Client: How does a binder grip a mostly helical surface where exposed leucines, isoleucines and methionines sit among charged side chains? My target is the lactose/cellobiose-specific IIA subunit of the PTS system from Bacillota.

Target: MEELQRTAFEIIASVGEAKTYYMNAVKLAKEGNITEARETIGQGNEVFAKAHEHHFSCIQREAEGEQLPFSILFIHAEDQLLSTEIMRDMAVQLSDVYEELNRLKEE

Starting minibinder: DRRRRVLREAAREVRELRRRQVAIHPRYVRRFRRALGTGEGPEEVRELLRIEDPFFAFDLEFFAEMAEELEALAR

Structure prediction before any mutation:
């Protein structure tokens, strides 16, 4: 139980950091700094990958036959993973949009 | 023109992503009701709800503001 709750906290912390990177990337793209926006998305992806690593370790334990205890905090962490994927998708799409808008301004 | 079409399509996509975020919130409520039998104290569960509801509201507001901004640029 305590180990699962610690894992959930680590997931929550990592996705929170990743969301900050993704929101900052949108701001950079809006300012026309597309290269920096994409670099910032990459930084978010690195932190987000750590959250997935923590989550995957729990999946492996269940696949090996361990019955993990029910934890509301861990369920919350899984929902935060989904929420962060949506935020990443938005950051990527908006960076593409602002890049296209920059090209249209030059025409 | 093409600029307006790009902006309107982007706003539509952001609003769709917002709808996906809204769909996550009911999952919290269902899972939360299940947790009442886990031995976690009711106060801890209520505290999690107070923390999490503002986070979802913030994310949803961010998406809405971005969609509105894209629509304004399209005018």
């Amino acid at each position: 139980m305590e180990e699962l709750q610690r894992t959930a906290f680590e997931i929550i912390a990592s996705v929170g950091e990743a969301k900050t990177y993704y929101m900052n990337a949108v701001k950079l793209a809006k300012e026309g700094n597309i290269t920096e926006a994409r670099e910032t998305i990459g930084q978010g992806n690195e932190v987000f990958a750590k959250a997935h690593e923590h989550h995957f370790s729990c999946i492996q334990r269940e696949a090996e036959g361990e019955q993990l205890p029910f934890s509301i905090l861990f369920i919350h962490a899984e929902d935060q993973l989904l929420s962060t994927e949506i935020m990443r998708d938005m950051a990527v799409q908006l960076s593409d949009v602002y890049e296209e808008l920059n090209r249209l301004k030059e025409e | 023109d093409r600029r307006r079409r790009v902006l309107r399509e982007a706003a539509r996509e952001v609003r769709e992503l917002r709808r996906r975020q809204v769909a996550i919130h009911p999952r919290y409520v269902r899972r939360f009701r299940r947790a009442l039998g886990t031995g976690e104290g009711p106060e801890e569960v209520r505290e999690l709800l107070r923390i999490e509801d503002p986070f979802f509201a913030f994310d949803l507001e961010f998406f809405a503001e971005m969609a509105e901004e894209l629509e304004a640029l399209a005018r």

Consultant: It has to cover nonpolar patches without leaving buried charges unpaired. Binder helix 1 runs along the target from F70 to L104, while helix 2 also reaches target K19 through K30. Every structure here is computed, and outcomes reflect predicted interface scores, not measured affinities. Substitutions are always in the binder, and each variant is compared with the template, the best design so far.

Client: What does A10R/F63V do?

Consultant: It is inferior by the score, and the starting design remains the template. Binder A10 in helix 1 touches target V97, and F63 in helix 2 rests on target I86, M87 and M90. The variant cannot be placed reliably, so its contacts are unknown. Arginine may crowd its site, or valine may reach too little of the patch.

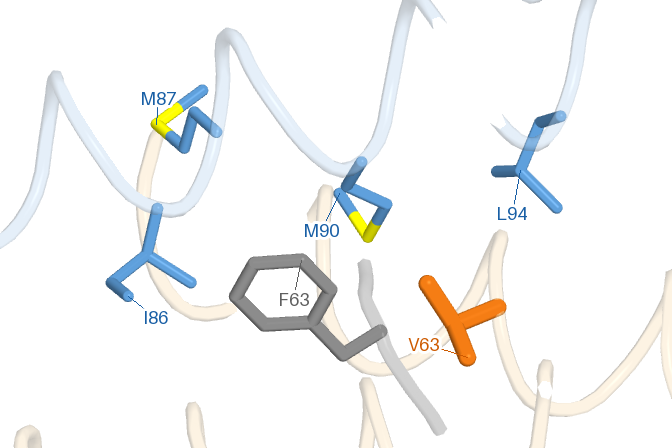
F63V is shown near target I86, M87, M90 and L94, with the old side chain gray, the new one orange and target residues blue. In every panel, a dashed line is a polar contact in that particular model; the description keeps to bonds found in a majority of the models.

Client: And A10Q/E13Y/F63E?

Consultant: This variant is also inferior, with an uncertain pose. Binder E13 only grazes target Q93, so it has little to lose. More plausible costs are a larger polar group beside target V97 and a carboxylate facing the methionine-rich patch, though neither is isolated.

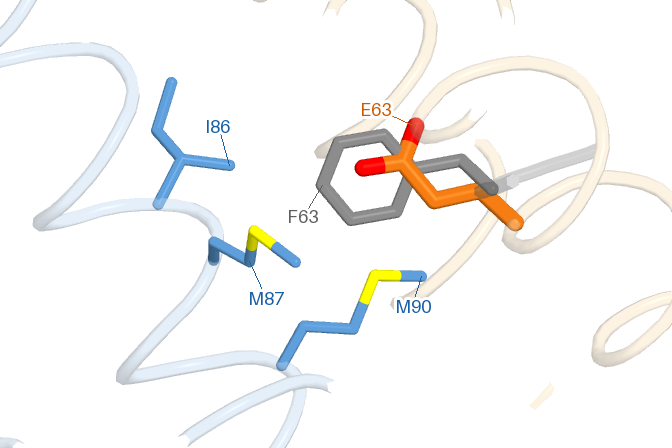
F63E is shown with target I86, M87 and M90.

Client: What about R2G/L7P/R31K, all in helix 1?

Consultant: It is about level by the score, so the template stays. Binder G2 gives up arginine's salt bridge to target E100 and hardly reaches target L104. P7 meets target L101 as leucine does, and may be tolerated because it lies near the helix's start. K31 preserves arginine's packing on target I75 and salt bridge to D79, as suits another long cation.

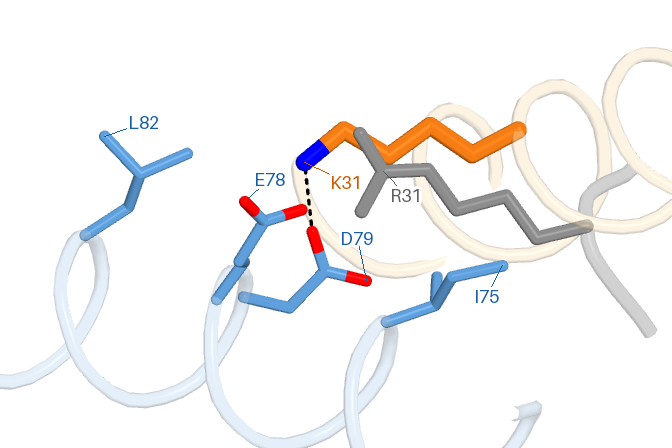
R31K appears beside target I75, E78, D79 and L82.

Client: How does V14A/E52Q/F62E fare?

Consultant: By the score it is inferior, and no dependable pose emerges. In the template, binder V14 contacts target L94, E52 hydrogen-bonds to target H76 and Q80, and F62 nestles among target M23, V26, M87 and M90. Putting a charge into that nonpolar cluster seems the likeliest cost, but the other substitutions may contribute.

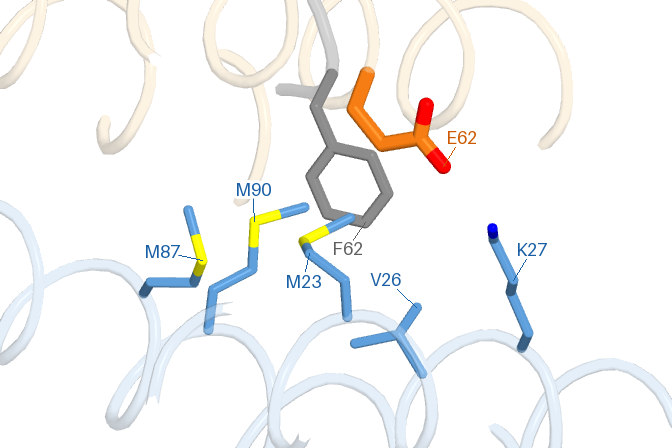
F62E is drawn with target M23, V26, K27, M87 and M90.

Client: And L17I/R20H?

Consultant: The pair is inferior, leaving the binding mode unresolved. Midway along helix 1, binder L17 lies against target I86, D89 and M90, while R20 touches target I86 and pairs with D89. Isoleucine branches closer to the backbone and may fit differently. Histidine, shorter and mostly neutral, is a poor substitute in a salt bridge.

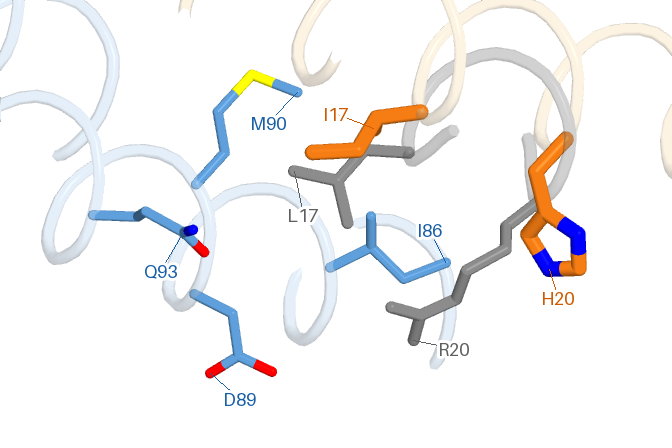
L17I and R20H are shown with target I86, D89, M90 and Q93.

Client: What happens with A10E/F32L?

Consultant: It comes out inferior by the score, without a trustworthy pose. Leucine offers less surface than binder F32 presents to target I72. Glutamate is another enlargement of binder A10, which hints at limited room beside target V97, although each enlargement comes with other changes.

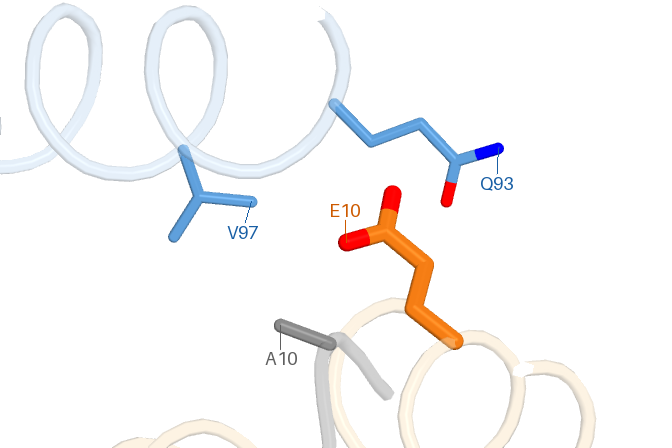
A10E appears near target Q93 and V97.

Client: What does E9R/Y28F bring?

Consultant: It is superior by the score and becomes the template. Binder E9 has no persistent target contact, whereas R9 forms a salt bridge with target E100. F28 keeps tyrosine's contacts with target H76 and D79 and adds I75, though binder A35 loses target I72. Better charge pairing and a less polar ring could both help.

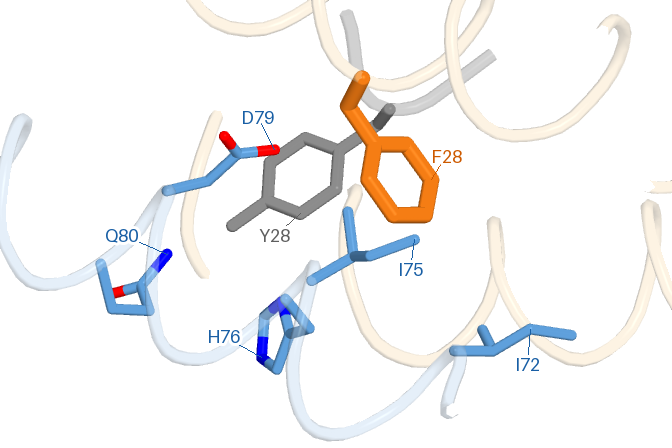
Y28F is shown with target I72, I75, H76, D79 and Q80.

Client: From there, what about R3Q/L7V/F28Y?

Consultant: That variant is inferior, and its placement is doubtful. Binder R3 merely brushes target L101 and L104. Valine shortens the side chain touching target L101, but proline's earlier tolerance argues against length alone. Tyrosine restores a hydroxyl near target I75, possibly undoing part of the previous gain.

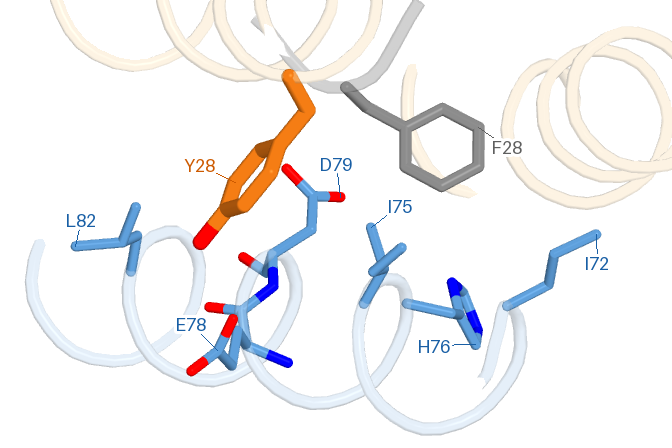
F28Y is drawn among target I72, I75, H76, E78, D79 and L82.

Client: And I24N/E69G?

Consultant: The score marks it as far inferior, with no reliable pose. Binder I24 in helix 1 lies across target D79, L82 and S83, and asparagine would make a poorer partner for that leucine. Glycine removes the salt bridge between E69, late in helix 2, and target K30. This variant cannot separate the two effects.

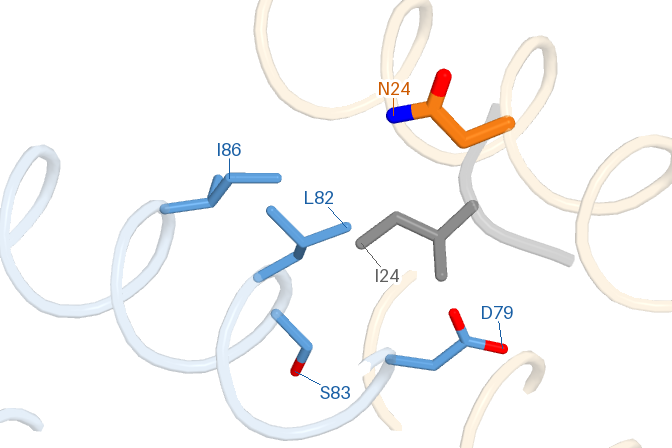
I24N is shown with target D79, L82, S83 and I86, the variant laid onto the earlier design's pose.

Client: How about L7V/R31E/F63L?

Consultant: It is far inferior too, and its contacts cannot be established. Binder R31 packs against target I75 and, in this template, pairs with E78, so glutamate would likely turn attraction into repulsion. The smaller side chains at binder positions 7 and 63 may also fit target L101 and the methionine patch less well.

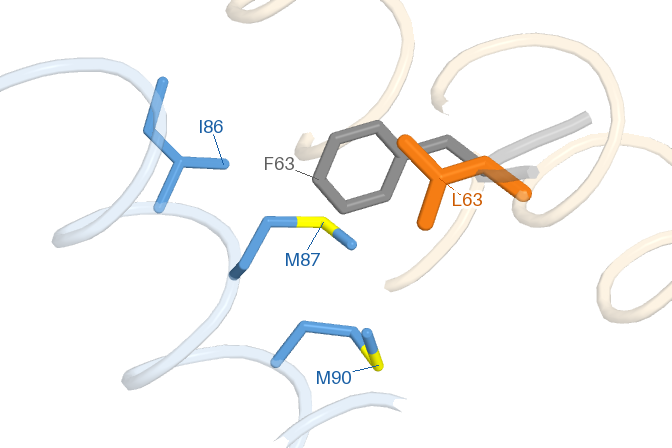
F63L appears with target I86, M87 and M90.

Client: What comes of F32K/D59Y/M66F?

Consultant: An inferior score, with the pose left uncertain. Lysine brings charge to binder F32's contact with target I72. In helix 2, tyrosine cannot reproduce D59's salt bridge to target K19, and a rigid ring may not fit where M66 meets target V26 and L94. Any of these could matter.

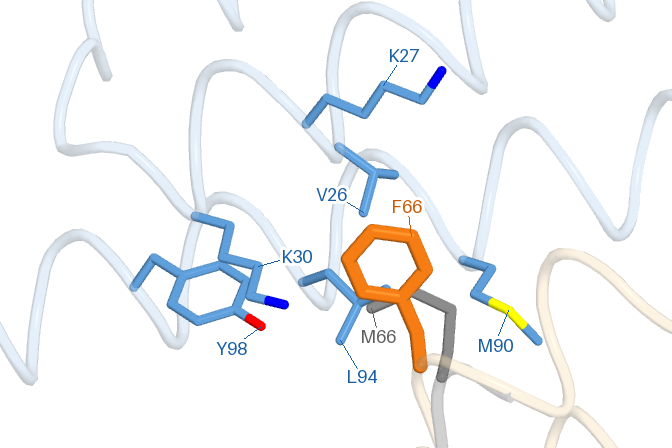
M66F is shown with target V26, K27, K30, M90, L94 and Y98.

Client: And E13I/F55I/F63M?

Consultant: This one is superior by the score and is carried forward as the template. Binder I13 packs against target Q93, which glutamate only skims. Position 55 has no lasting target contact either way. M63 retains target M87 and M90 but gives up I86; its flexible length may suit that patch better than valine, leucine or glutamate. Elsewhere, binder V14, L48 and L49 gain target M90, F9 and H76 respectively, while binder M66 loses target L94. No single substitution can take the credit.

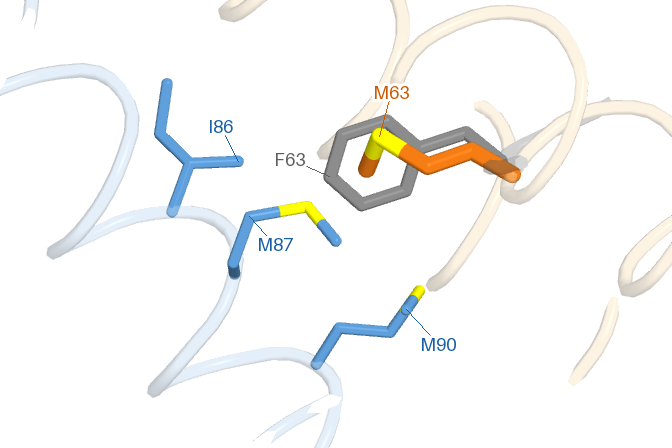
F63M is drawn beside target I86, M87 and M90.

Client: What about R2S/A10S/R31E?

Consultant: By the score it is far inferior and cannot be positioned with confidence. Serine forfeits binder R2's salt bridge, now to target E107, and at position 10 brings a hydroxyl toward target V97. Since R2G is tolerated in an earlier variant, reversing binder R31's charge beside its current partner, target D79, looks the stronger suspect.

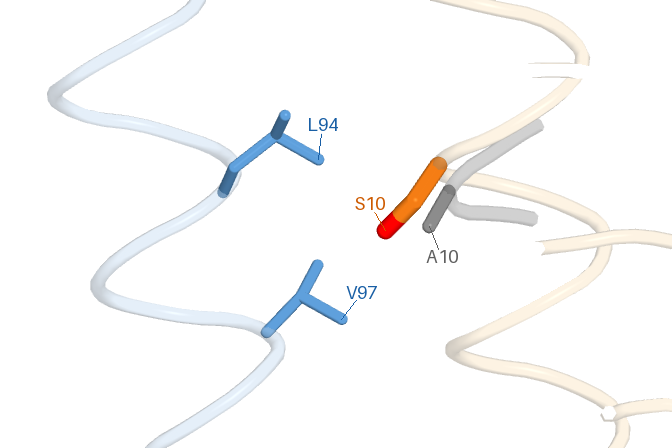
A10S is shown near target L94 and V97, the variant laid onto the earlier design's pose.

Client: How does V6T/I24N compare?

Consultant: It is inferior to the template. Binder T6 keeps valine's contacts with target E100 and L101 and adds a hydrogen bond to E100. N24, however, only grazes target L82 and I86, where isoleucine sits firmly on D79 and L82. Binder L48 and L49 lose their recent contacts, while V45 gains target I72 and E52 bonds to target Q80. The added hydrogen bonds apparently fail to repay the lost packing.

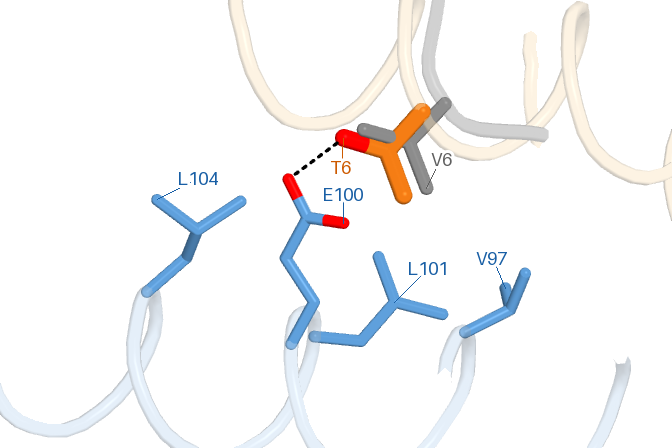
V6T appears with target V97, E100, L101 and L104.

Client: What does A10G/E52A/E69G do?

Consultant: It is superior by the score and becomes the template, although each substitution sheds contacts. Binder G10 only brushes target L94 and V97. A52 loses glutamate's contact with target I12 and its hydrogen bond to H76, and G69 drops the bridge to target K30. Meanwhile, binder L48 trades target F9 for I72, L49 loses target H76, D59 hydrogen-bonds to target S83, and L70 reaches target Y98. Smaller side chains may let the helices settle differently, but the contacts do not fully explain the gain. E69G's presence here points toward I24N as the liability in their earlier pairing.

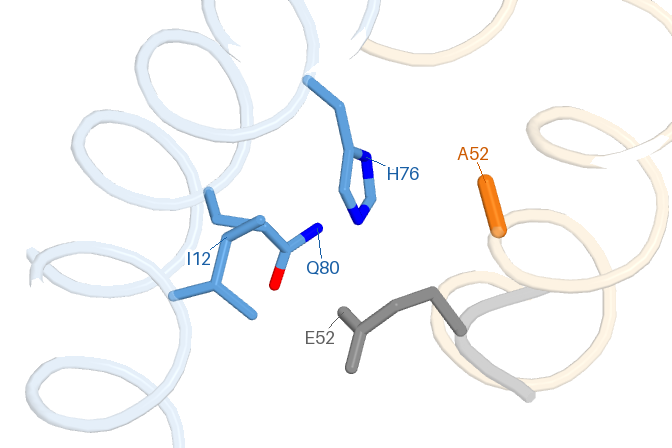
E52A is shown with target I12, H76 and Q80.

Client: And R2F/R31E/L70N?

Consultant: The result is far inferior, with no credible pose. Phenylalanine cannot keep binder R2's salt bridge to target E107, and asparagine makes binder L70's contact with target Y98 more polar. Glutamate again replaces the cation at binder position 31, here paired with target E78. Every variant carrying R31E falls steeply, consistent with repulsion, though it is never tested alone.

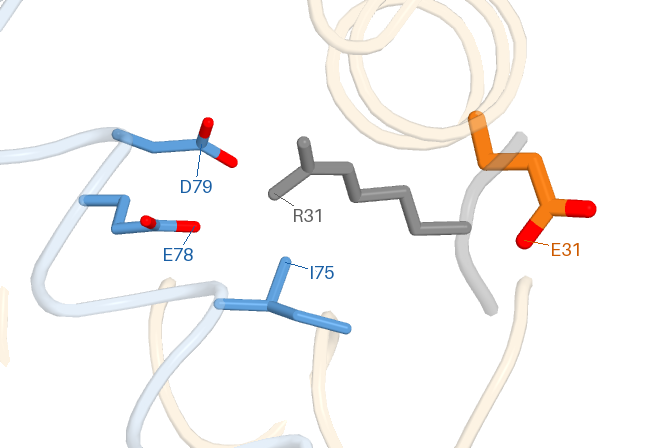
R31E is shown with target I75, E78 and D79, the variant laid onto the earlier design's pose.

Client: What about F28M/M66H/L70Y?

Consultant: It proves far inferior by the score. Binder M28 keeps target D79 but loses the ring's contact with H76. H66 adds target M90 to V26, and Y70 adds target L94 and V97 to Y98, while binder Q21 loses target I86 and L48 loses target L73. Extra contacts need not mean a better fit: the missing ring, or polar groups against nonpolar surface, may outweigh them.

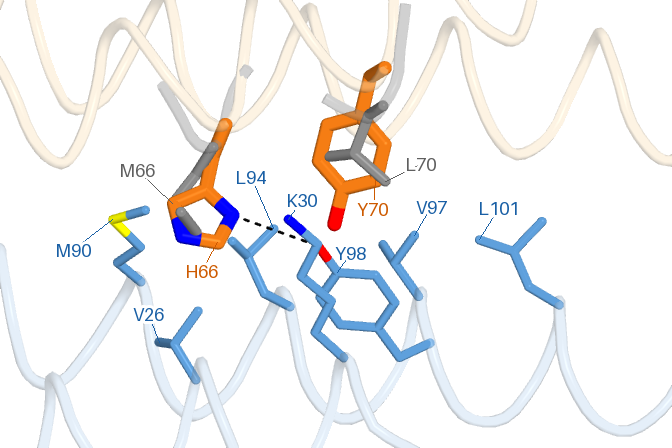
M66H and L70Y are drawn with target V26, K30, M90, L94, V97, Y98 and L101.

Client: Which design is best overall?

Consultant: The one carrying E9R/A10G/E13I/Y28F/E52A/F55I/F63M/E69G. It is far superior to the start by the score, and its interface is predicted with confidence.

Final sequence: DRRRRVLRRGARIVRELRRRQVAIHPRFVRRFRRALGTGEGPEEVRELLRIADPIFAFDLEFMAEMAEGLEALAR

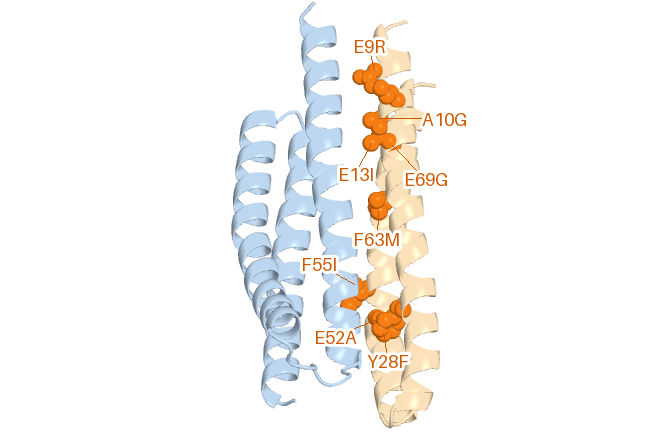
The final complex shows the target in pale blue and the binder in pale orange, with side chains that differ from the start as orange spheres.

Client: So what does this target want from a binder?

Consultant: The predictions favor a nonpolar center, with binder V14, L17, F62 and M63 surrounding target M90, I24 covering target L82, and F28 against target H76. Toward the ends, binder V6 and L7 cover target L101, I13 meets target Q93, and L70 meets target Y98. Around this they favor matched polar groups: binder R9 for target E100, R27 for target D79, arginine or lysine at 31 near target E78 and D79, and Q21 and D59 for target S83, with D59 also pairing with target K19. Small residues suit binder positions 10 and 52.

Because the substitutions come in groups, individual preferences remain inferences. On that basis, the predictions disfavor enlarging binder position 10, an acid at 31, asparagine at 24, and charges at 62 or 63 facing the target's methionines.